# A nanobody against a Strongyloidea immunoglobulin domain protein

The target is an immunoglobulin domain protein from Strongyloidea.

Target sequence: MRSYFPARPVVSVNSSDSMSVSPSDPSLVVAAPLHVSMESTAHIICPVNGYPHPLIVWYKDGIPLETSTKVSFHKNTVEINRIEDEDAGIYRCVASNQFPIYVDGPEQEFEVKVDRQLRISG

Starting nanobody, numbered sequentially along the chain: EVQLVESGGGLVQAGGSLRLSCVASGIIDDDNIHAWYRQPPGNERDWVATIPVRKIKYADSVKGRFTVSRDNAKNTLYLQMNSLEPEDTATYYCWDFQHDIWGQGTLVTVSS

The structures and binding outcomes described here are all computed, and none comes from a measurement.

## CDR2 and CDR3 against the target's charged residues

Bearing T50E, Q98R and D100G, the binder is predicted to bind far less strongly than the starting design. The mutant has no reliable placement, so we can only read the old contacts. Binder Thr50 lies against target Ile63, Gln98 lies against target Ile90, and Asp100 forms salt bridges with target Arg92 and Lys113. Putting charges beside the isoleucines could be costly, as could removing the salt bridges.

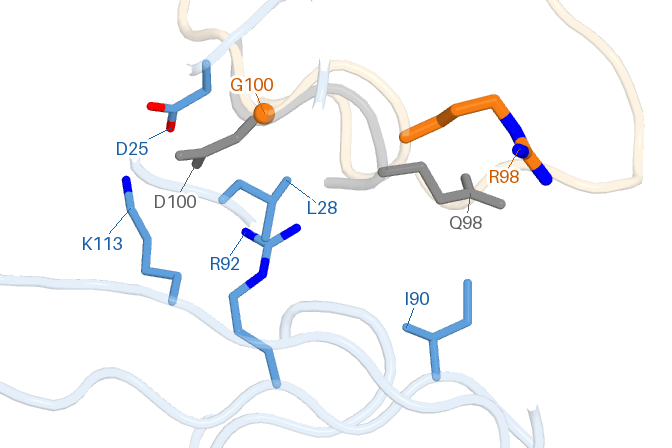
D100G and Q98R, laid onto the starting pose near target Asp25, Ile90, Arg92 and Lys113, with old side chains gray, new ones orange and target residues blue. Each close-up shows one of several predicted models, with close polar atoms joined by dashes; the text follows the consensus of the predictions, so the two can differ.

The predicted outcome for K57Y, Q98T and D100N, compared with the starting design, is a gain. Binder Tyr57 keeps the contact with target Ile63 and hydrogen-bonds to target Glu86, where lysine made a salt bridge. Thr98 leaves target Ile90 and only grazes Leu28 and Arg92. Binder Asp100 sat close to the like charge of target Asp25, whereas neutral Asn100 hydrogen-bonds to both Asp25 and Arg92. Relieving that repulsion may be worth the lost salt bridges, although the edits share the credit. This mutant becomes the current lead.

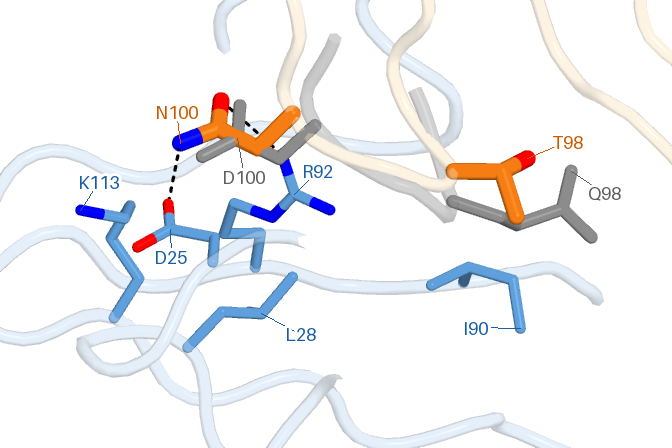
D100N and Q98T beside target Asp25, Leu28, Ile90, Arg92 and Lys113.

For predicted binding, Y57T is strongly detrimental. Binder Tyr57 covers target Ile63 and reaches Glu86, while threonine only brushes Ile63 and loses the hydrogen bond. Lysine also spanned both residues, so this CDR2 position probably needs a long side chain.

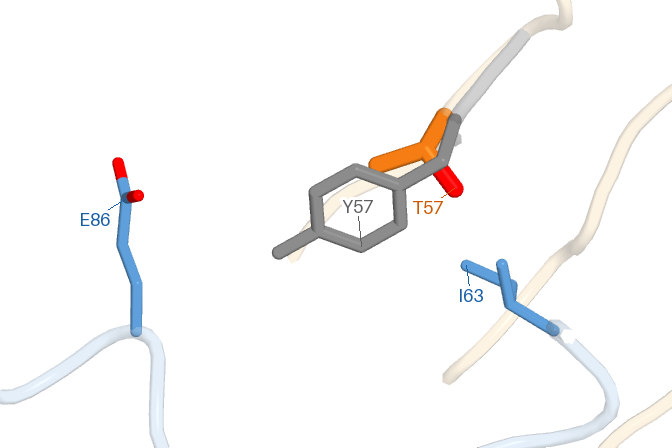
Y57T with target Ile63 and Glu86.

The mutant carrying Y57F and F97I falls far short of the current lead in predicted binding. No dependable pose emerges. In the lead, binder Phe97 of CDR3 nestles among target Tyr59, Asp61, Gly62, Ile90 and Arg92, with a backbone hydrogen bond to Arg92. Branched isoleucine may fill that site poorly, and Phe57 also lacks the hydroxyl that reached target Glu86.

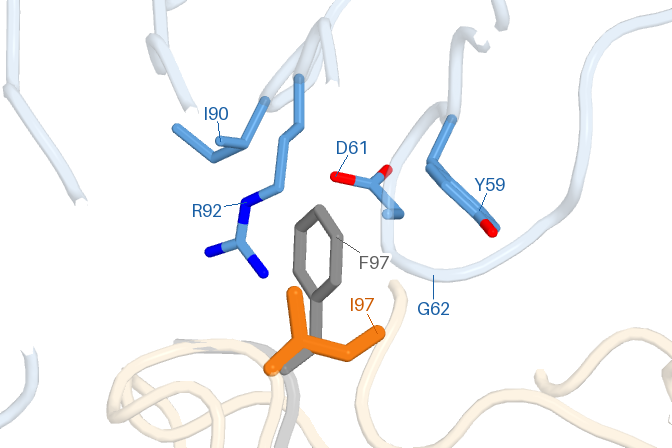
F97I, laid onto the lead's pose among target Tyr59, Asp61, Gly62, Ile90 and Arg92.

With K55R and H99L, the binder is expected to bind more strongly. Binder Arg55 keeps the lysine's salt bridge to target Glu86 and also rests against that residue, as its broad guanidinium group allows. Leu99 touches target Ser24 and makes the same backbone hydrogen bond as histidine did. Nearby, binder Asn100 shifts its packing from target Asp25 to Arg92. Arginine makes the more visible difference, but neither edit is tested alone. Both are carried forward in the current lead.

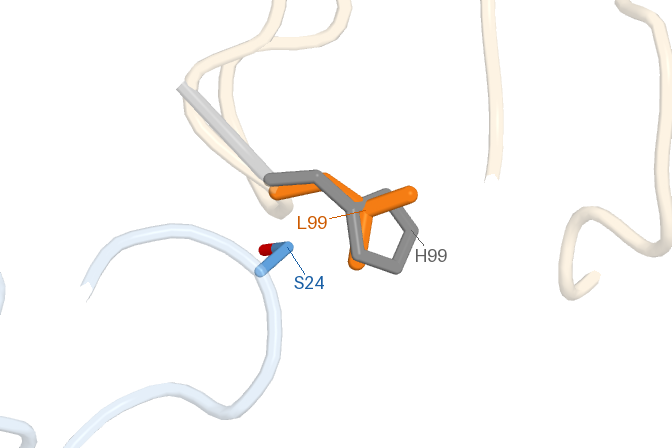
H99L next to target Ser24.

## CDR1 and CDR3 around target Asp61 and Ile90

Against the current lead, I33L, F97Y and L99S give a large predicted loss. The model cannot settle on a complex. Binder Ile33 of CDR1 touches target Asp61 and Ile90, as Phe97 does, so changing the branching of one and adding a hydroxyl to the other may disturb a shared patch. Serine also offers less surface than leucine to target Ser24.

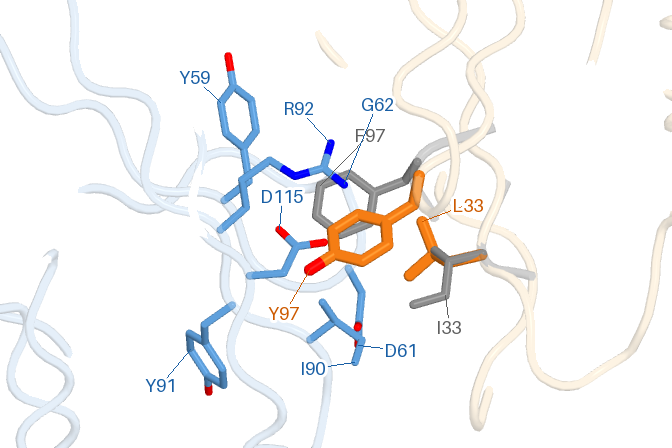
F97Y and I33L, laid onto the lead's pose near target Tyr59, Asp61, Ile90 and Arg92.

Together, I33F, F97L and L99G are highly detrimental to modelled binding. The mutant's position on the target is uncertain. A ring at binder position 33 evidently does not compensate for the other changes, which remove the Phe97 ring and the side chain facing target Ser24. Glycine may also loosen CDR3.

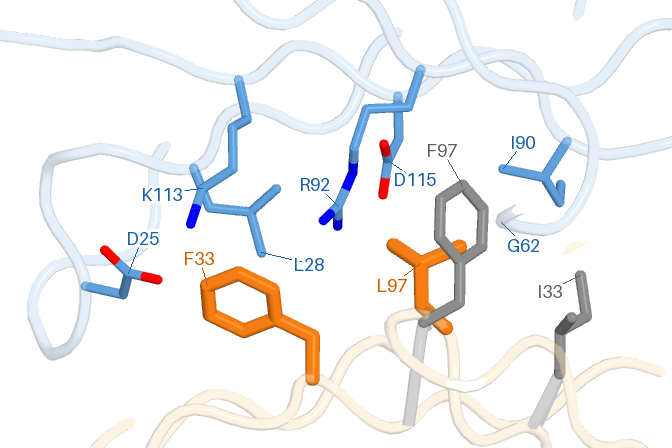
F97L and I33F with target Asp25, Gly62, Ile90 and Arg92.

Carrying Y57W, F97L and L99I, the binder is predicted to underperform the current lead by a wide margin. There is no trustworthy pose to inspect. In this lead, binder Tyr57 retains only its contact with target Ile63, where tryptophan may be too bulky. Leucine at 97 lacks the flat face of phenylalanine, and isoleucine at 99 branches next to the backbone that bonds to target Ser24. Any of these could contribute.

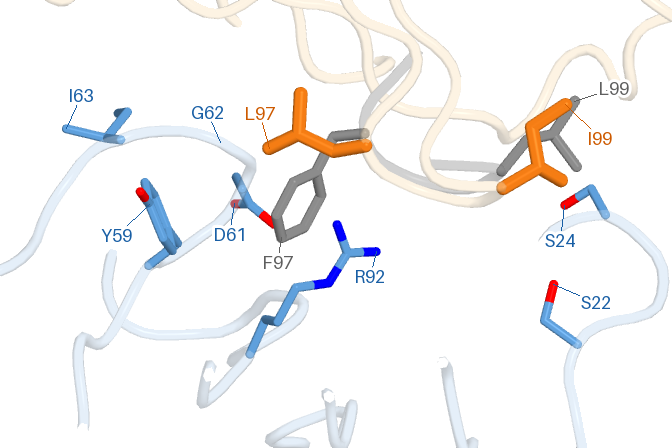
F97L and L99I, laid onto the lead's pose near target Ser24, Tyr59, Asp61 and Arg92.

Bearing I33V alone, the binder is predicted to bind far less strongly. Valine still touches target Asp61 but no longer reaches target Ile90. In this lead, then, a single methyl group appears to matter, probably because it completes the hydrophobic packing beside binder Phe97.

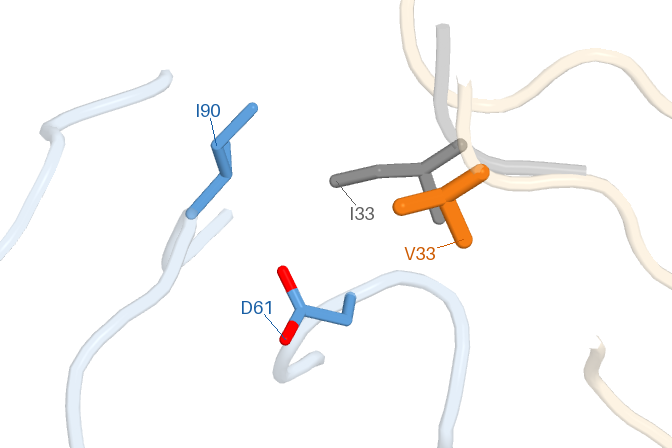
I33V with target Asp61 and Ile90.

The computed outcome for T50N, F97H and L99Q, relative to the current lead, is a heavy loss. The mutant finds no well-defined binding position. In the lead, binder Thr50 hydrogen-bonds to the backbone of target Asp61 and touches both Asp61 and Ile63. Asparagine may not reproduce that fit, and histidine brings a smaller, more polar ring to target Tyr59 and Ile90. The effect of Gln99 cannot be separated here.

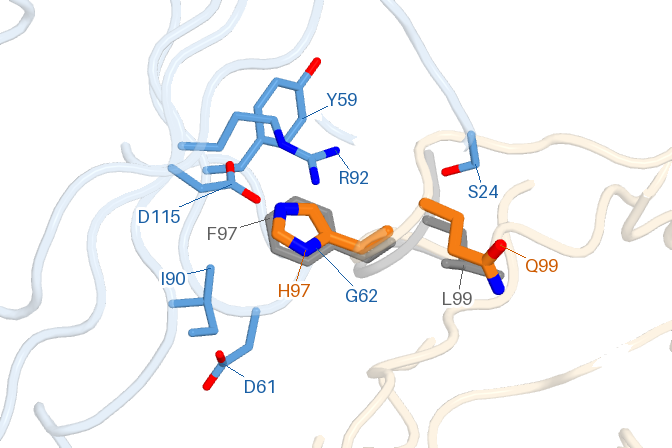
F97H and L99Q, laid onto the lead's pose near target Ser24, Tyr59, Ile90 and Arg92.

For predicted binding, the combination of T50V, F97Y and T98S is severely detrimental. These are conservative edits, yet the docking becomes unreliable. Binder Thr98 makes only glancing contact with the target, so suspicion falls on the other two. Valine lacks the hydroxyl that presumably bonds Thr50 to the target backbone, and tyrosine adds one to the closely surrounded ring at 97.

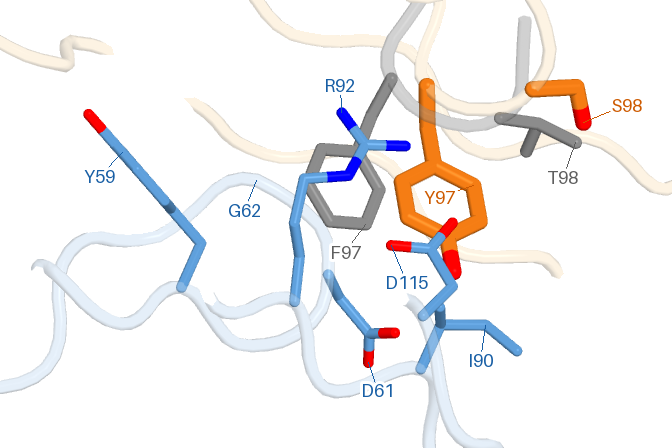
F97Y and T98S, laid onto the lead's pose near target Tyr59, Asp61, Ile90 and Arg92.

The mutant with I33Y and R55H trails the current lead badly in modelled binding. Its pose is unresolved, even with binder Phe97 intact. Tyrosine may crowd the space that Ile33 occupies by target Asp61 and Ile90. Histidine, shorter than arginine and mostly uncharged, is unlikely to keep the salt bridge to target Glu86.

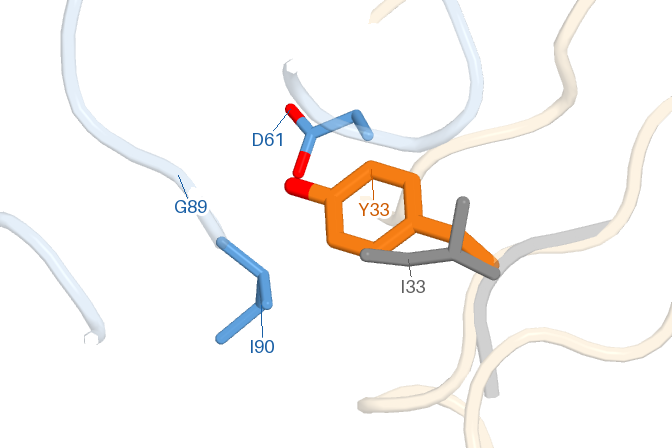
I33Y, laid onto the lead's pose beside target Asp61, Gly89 and Ile90.

## CDR2 along the target's Asp61 loop and Glu86

With P52T, the binder is predicted to bind more strongly. Binder Pro52 only skims target Asp61, whereas threonine settles against it. A small polar side chain is a reasonable neighbour for aspartate, and removing proline may let CDR2 adjust, though no new hydrogen bond appears. This mutant becomes the current lead.

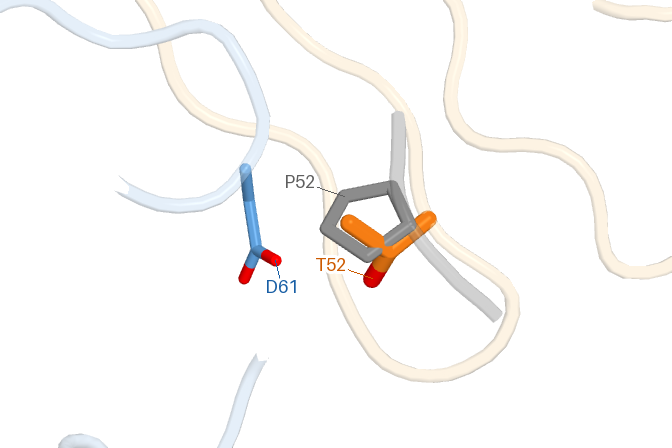
P52T beside target Asp61.

Measured against the current lead by prediction alone, T50H with L99Y is a large loss. No convincing complex forms. Both edits install larger ring side chains, one where binder Thr50 fits against target Asp61 and Ile63, the other where Leu99 meets target Ser24. Crowding at either site is plausible.

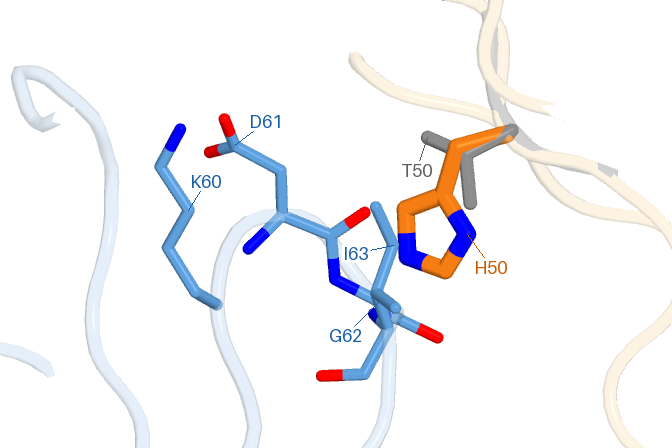
T50H, laid onto the lead's pose along target Lys60, Asp61, Gly62 and Ile63.

For expected binding, R55K with F97N is very detrimental. The binder's placement becomes doubtful. Lysine at 55 made a salt bridge to target Glu86 in an earlier lead, so F97N is the likelier cause. A small amide can hardly replace the ring's packing against target Tyr59 and Ile90.

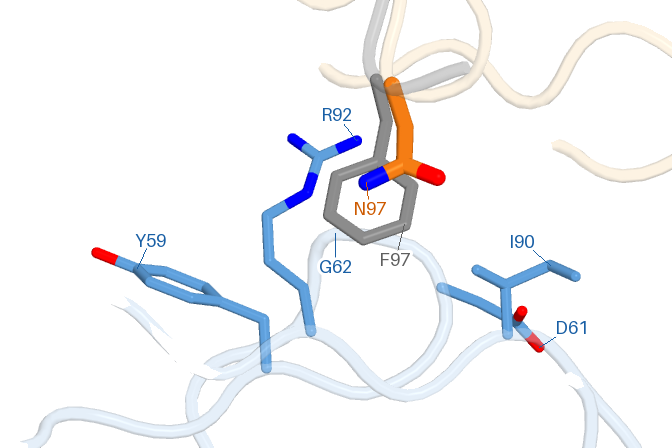
F97N, laid onto the lead's pose among target Tyr59, Asp61, Gly62, Ile90 and Arg92.

## CDR3 at the target's Ser24 loop

Carrying only L99F, the binder falls well below the current lead in predicted binding. The model offers no secure pose. Binder Leu99 rests against target Ser24 and bonds to it through the backbone. Since the smaller histidine ring was accommodated here, the bulk of a rigid phenyl ring may be the difficulty.

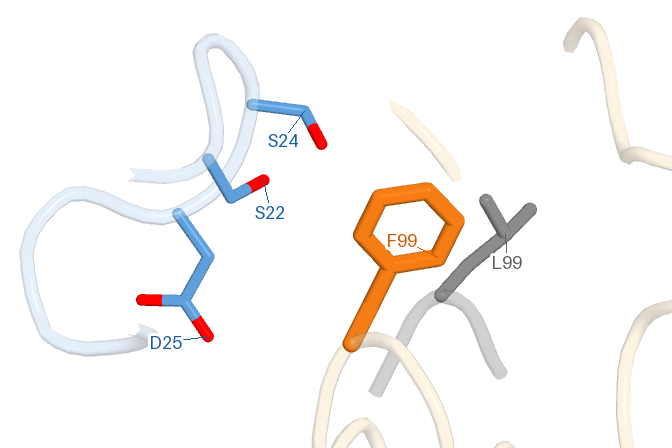
L99F near target Ser22, Ser24 and Asp25.

Bearing L99Q, the binder is predicted to bind with about the same strength. Glutamine gives up the packing against target Ser24 but keeps the backbone hydrogen bond, which suggests that this bond matters more than a hydrophobic side chain. It also makes Gln99 an unlikely cause of the earlier loss with T50N and F97H. The current lead keeps Leu99.

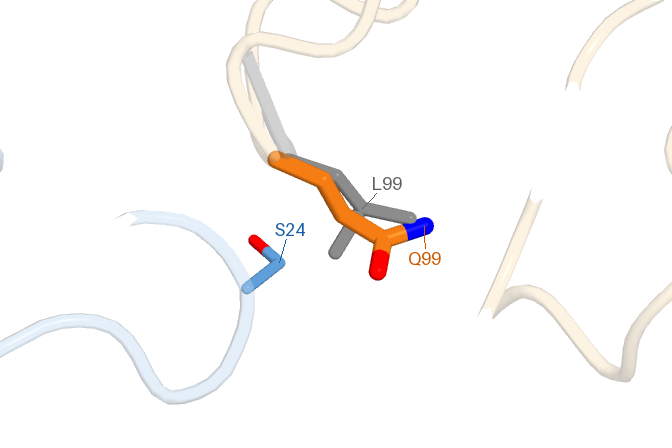
L99Q next to target Ser24.

The predicted outcome for D30P, I33V and L99R, compared with the current lead, is a wash. Binder position 30 makes no lasting target contact as either residue, and Arg99 preserves both the packing and the backbone bond at target Ser24. Val33 again loses target Ile90, and binder Tyr37 loses its contact with target Pro64. The contacts do not explain why valine is tolerated now. The accompanying edits may compensate, or Thr52, acquired since the first test, may help. None of the three edits is kept.

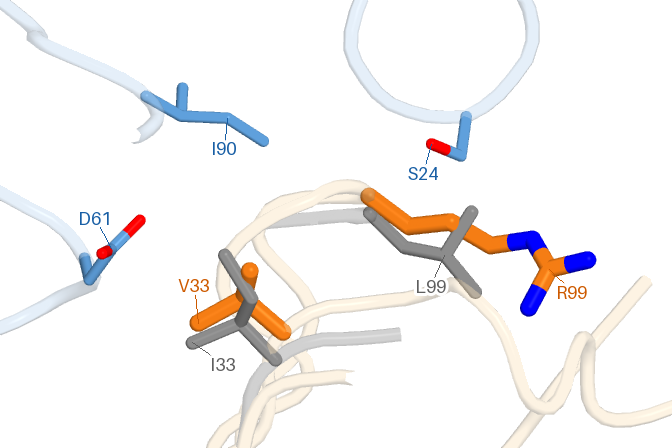
L99R and I33V with target Ser24, Asp61 and Ile90.

## What this target wants from a binder

The best design carries P52T, K55R, K57Y, Q98T, H99L and D100N. It is predicted to bind far better than the starting nanobody, and its interface is modelled with confidence.

Final sequence: EVQLVESGGGLVQAGGSLRLSCVASGIIDDDNIHAWYRQPPGNERDWVATITVRRIYYADSVKGRFTVSRDNAKNTLYLQMNSLEPEDTATYYCWDFTLNIWGQGTLVTVSS

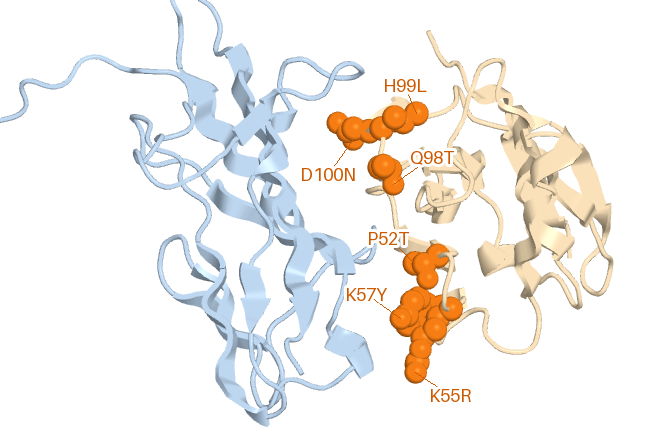
The final complex, with the target pale blue, the binder pale orange and side chains that differ from the start as orange spheres.

The predictions favor a binder that wraps the target loop from Asp61 to Pro64 and the strand residues Tyr59, Ile90 and Arg92. Binder Phe97 sits at the centre, and every mutant replacing it fares far worse, although each carries other edits too. Around it are binder residues that are never varied: Trp95 against target Tyr59 and Gly62, Trp47 against Ile63 and Pro64, and Tyr37 bonded to the Gly62 backbone. Isoleucine is the safest choice at binder position 33, where it reaches target Ile90 and valine is tolerated in only one of two settings.

In CDR2, the predictions favor small, polar threonines at 50 and 52 beside target Asp61, with the direct evidence coming from 52. They also favor a positive side chain at 55 for target Glu86 and a long one, such as tyrosine, at 57 over target Ile63. In CDR3, position 99 needs to keep its backbone bond to target Ser24 and accepts leucine, glutamine or, in combination, arginine. At 100, a neutral hydrogen-bonding asparagine appears to suit the mixed charges of target Asp25, Arg92 and Lys113.

The clearest things to avoid, on these predictions, are shortening binder residue 57 to threonine and placing phenylalanine at 99. Replacing Phe97 or Thr50, or putting a large ring at 33, also looks risky, though that evidence comes only from combined edits.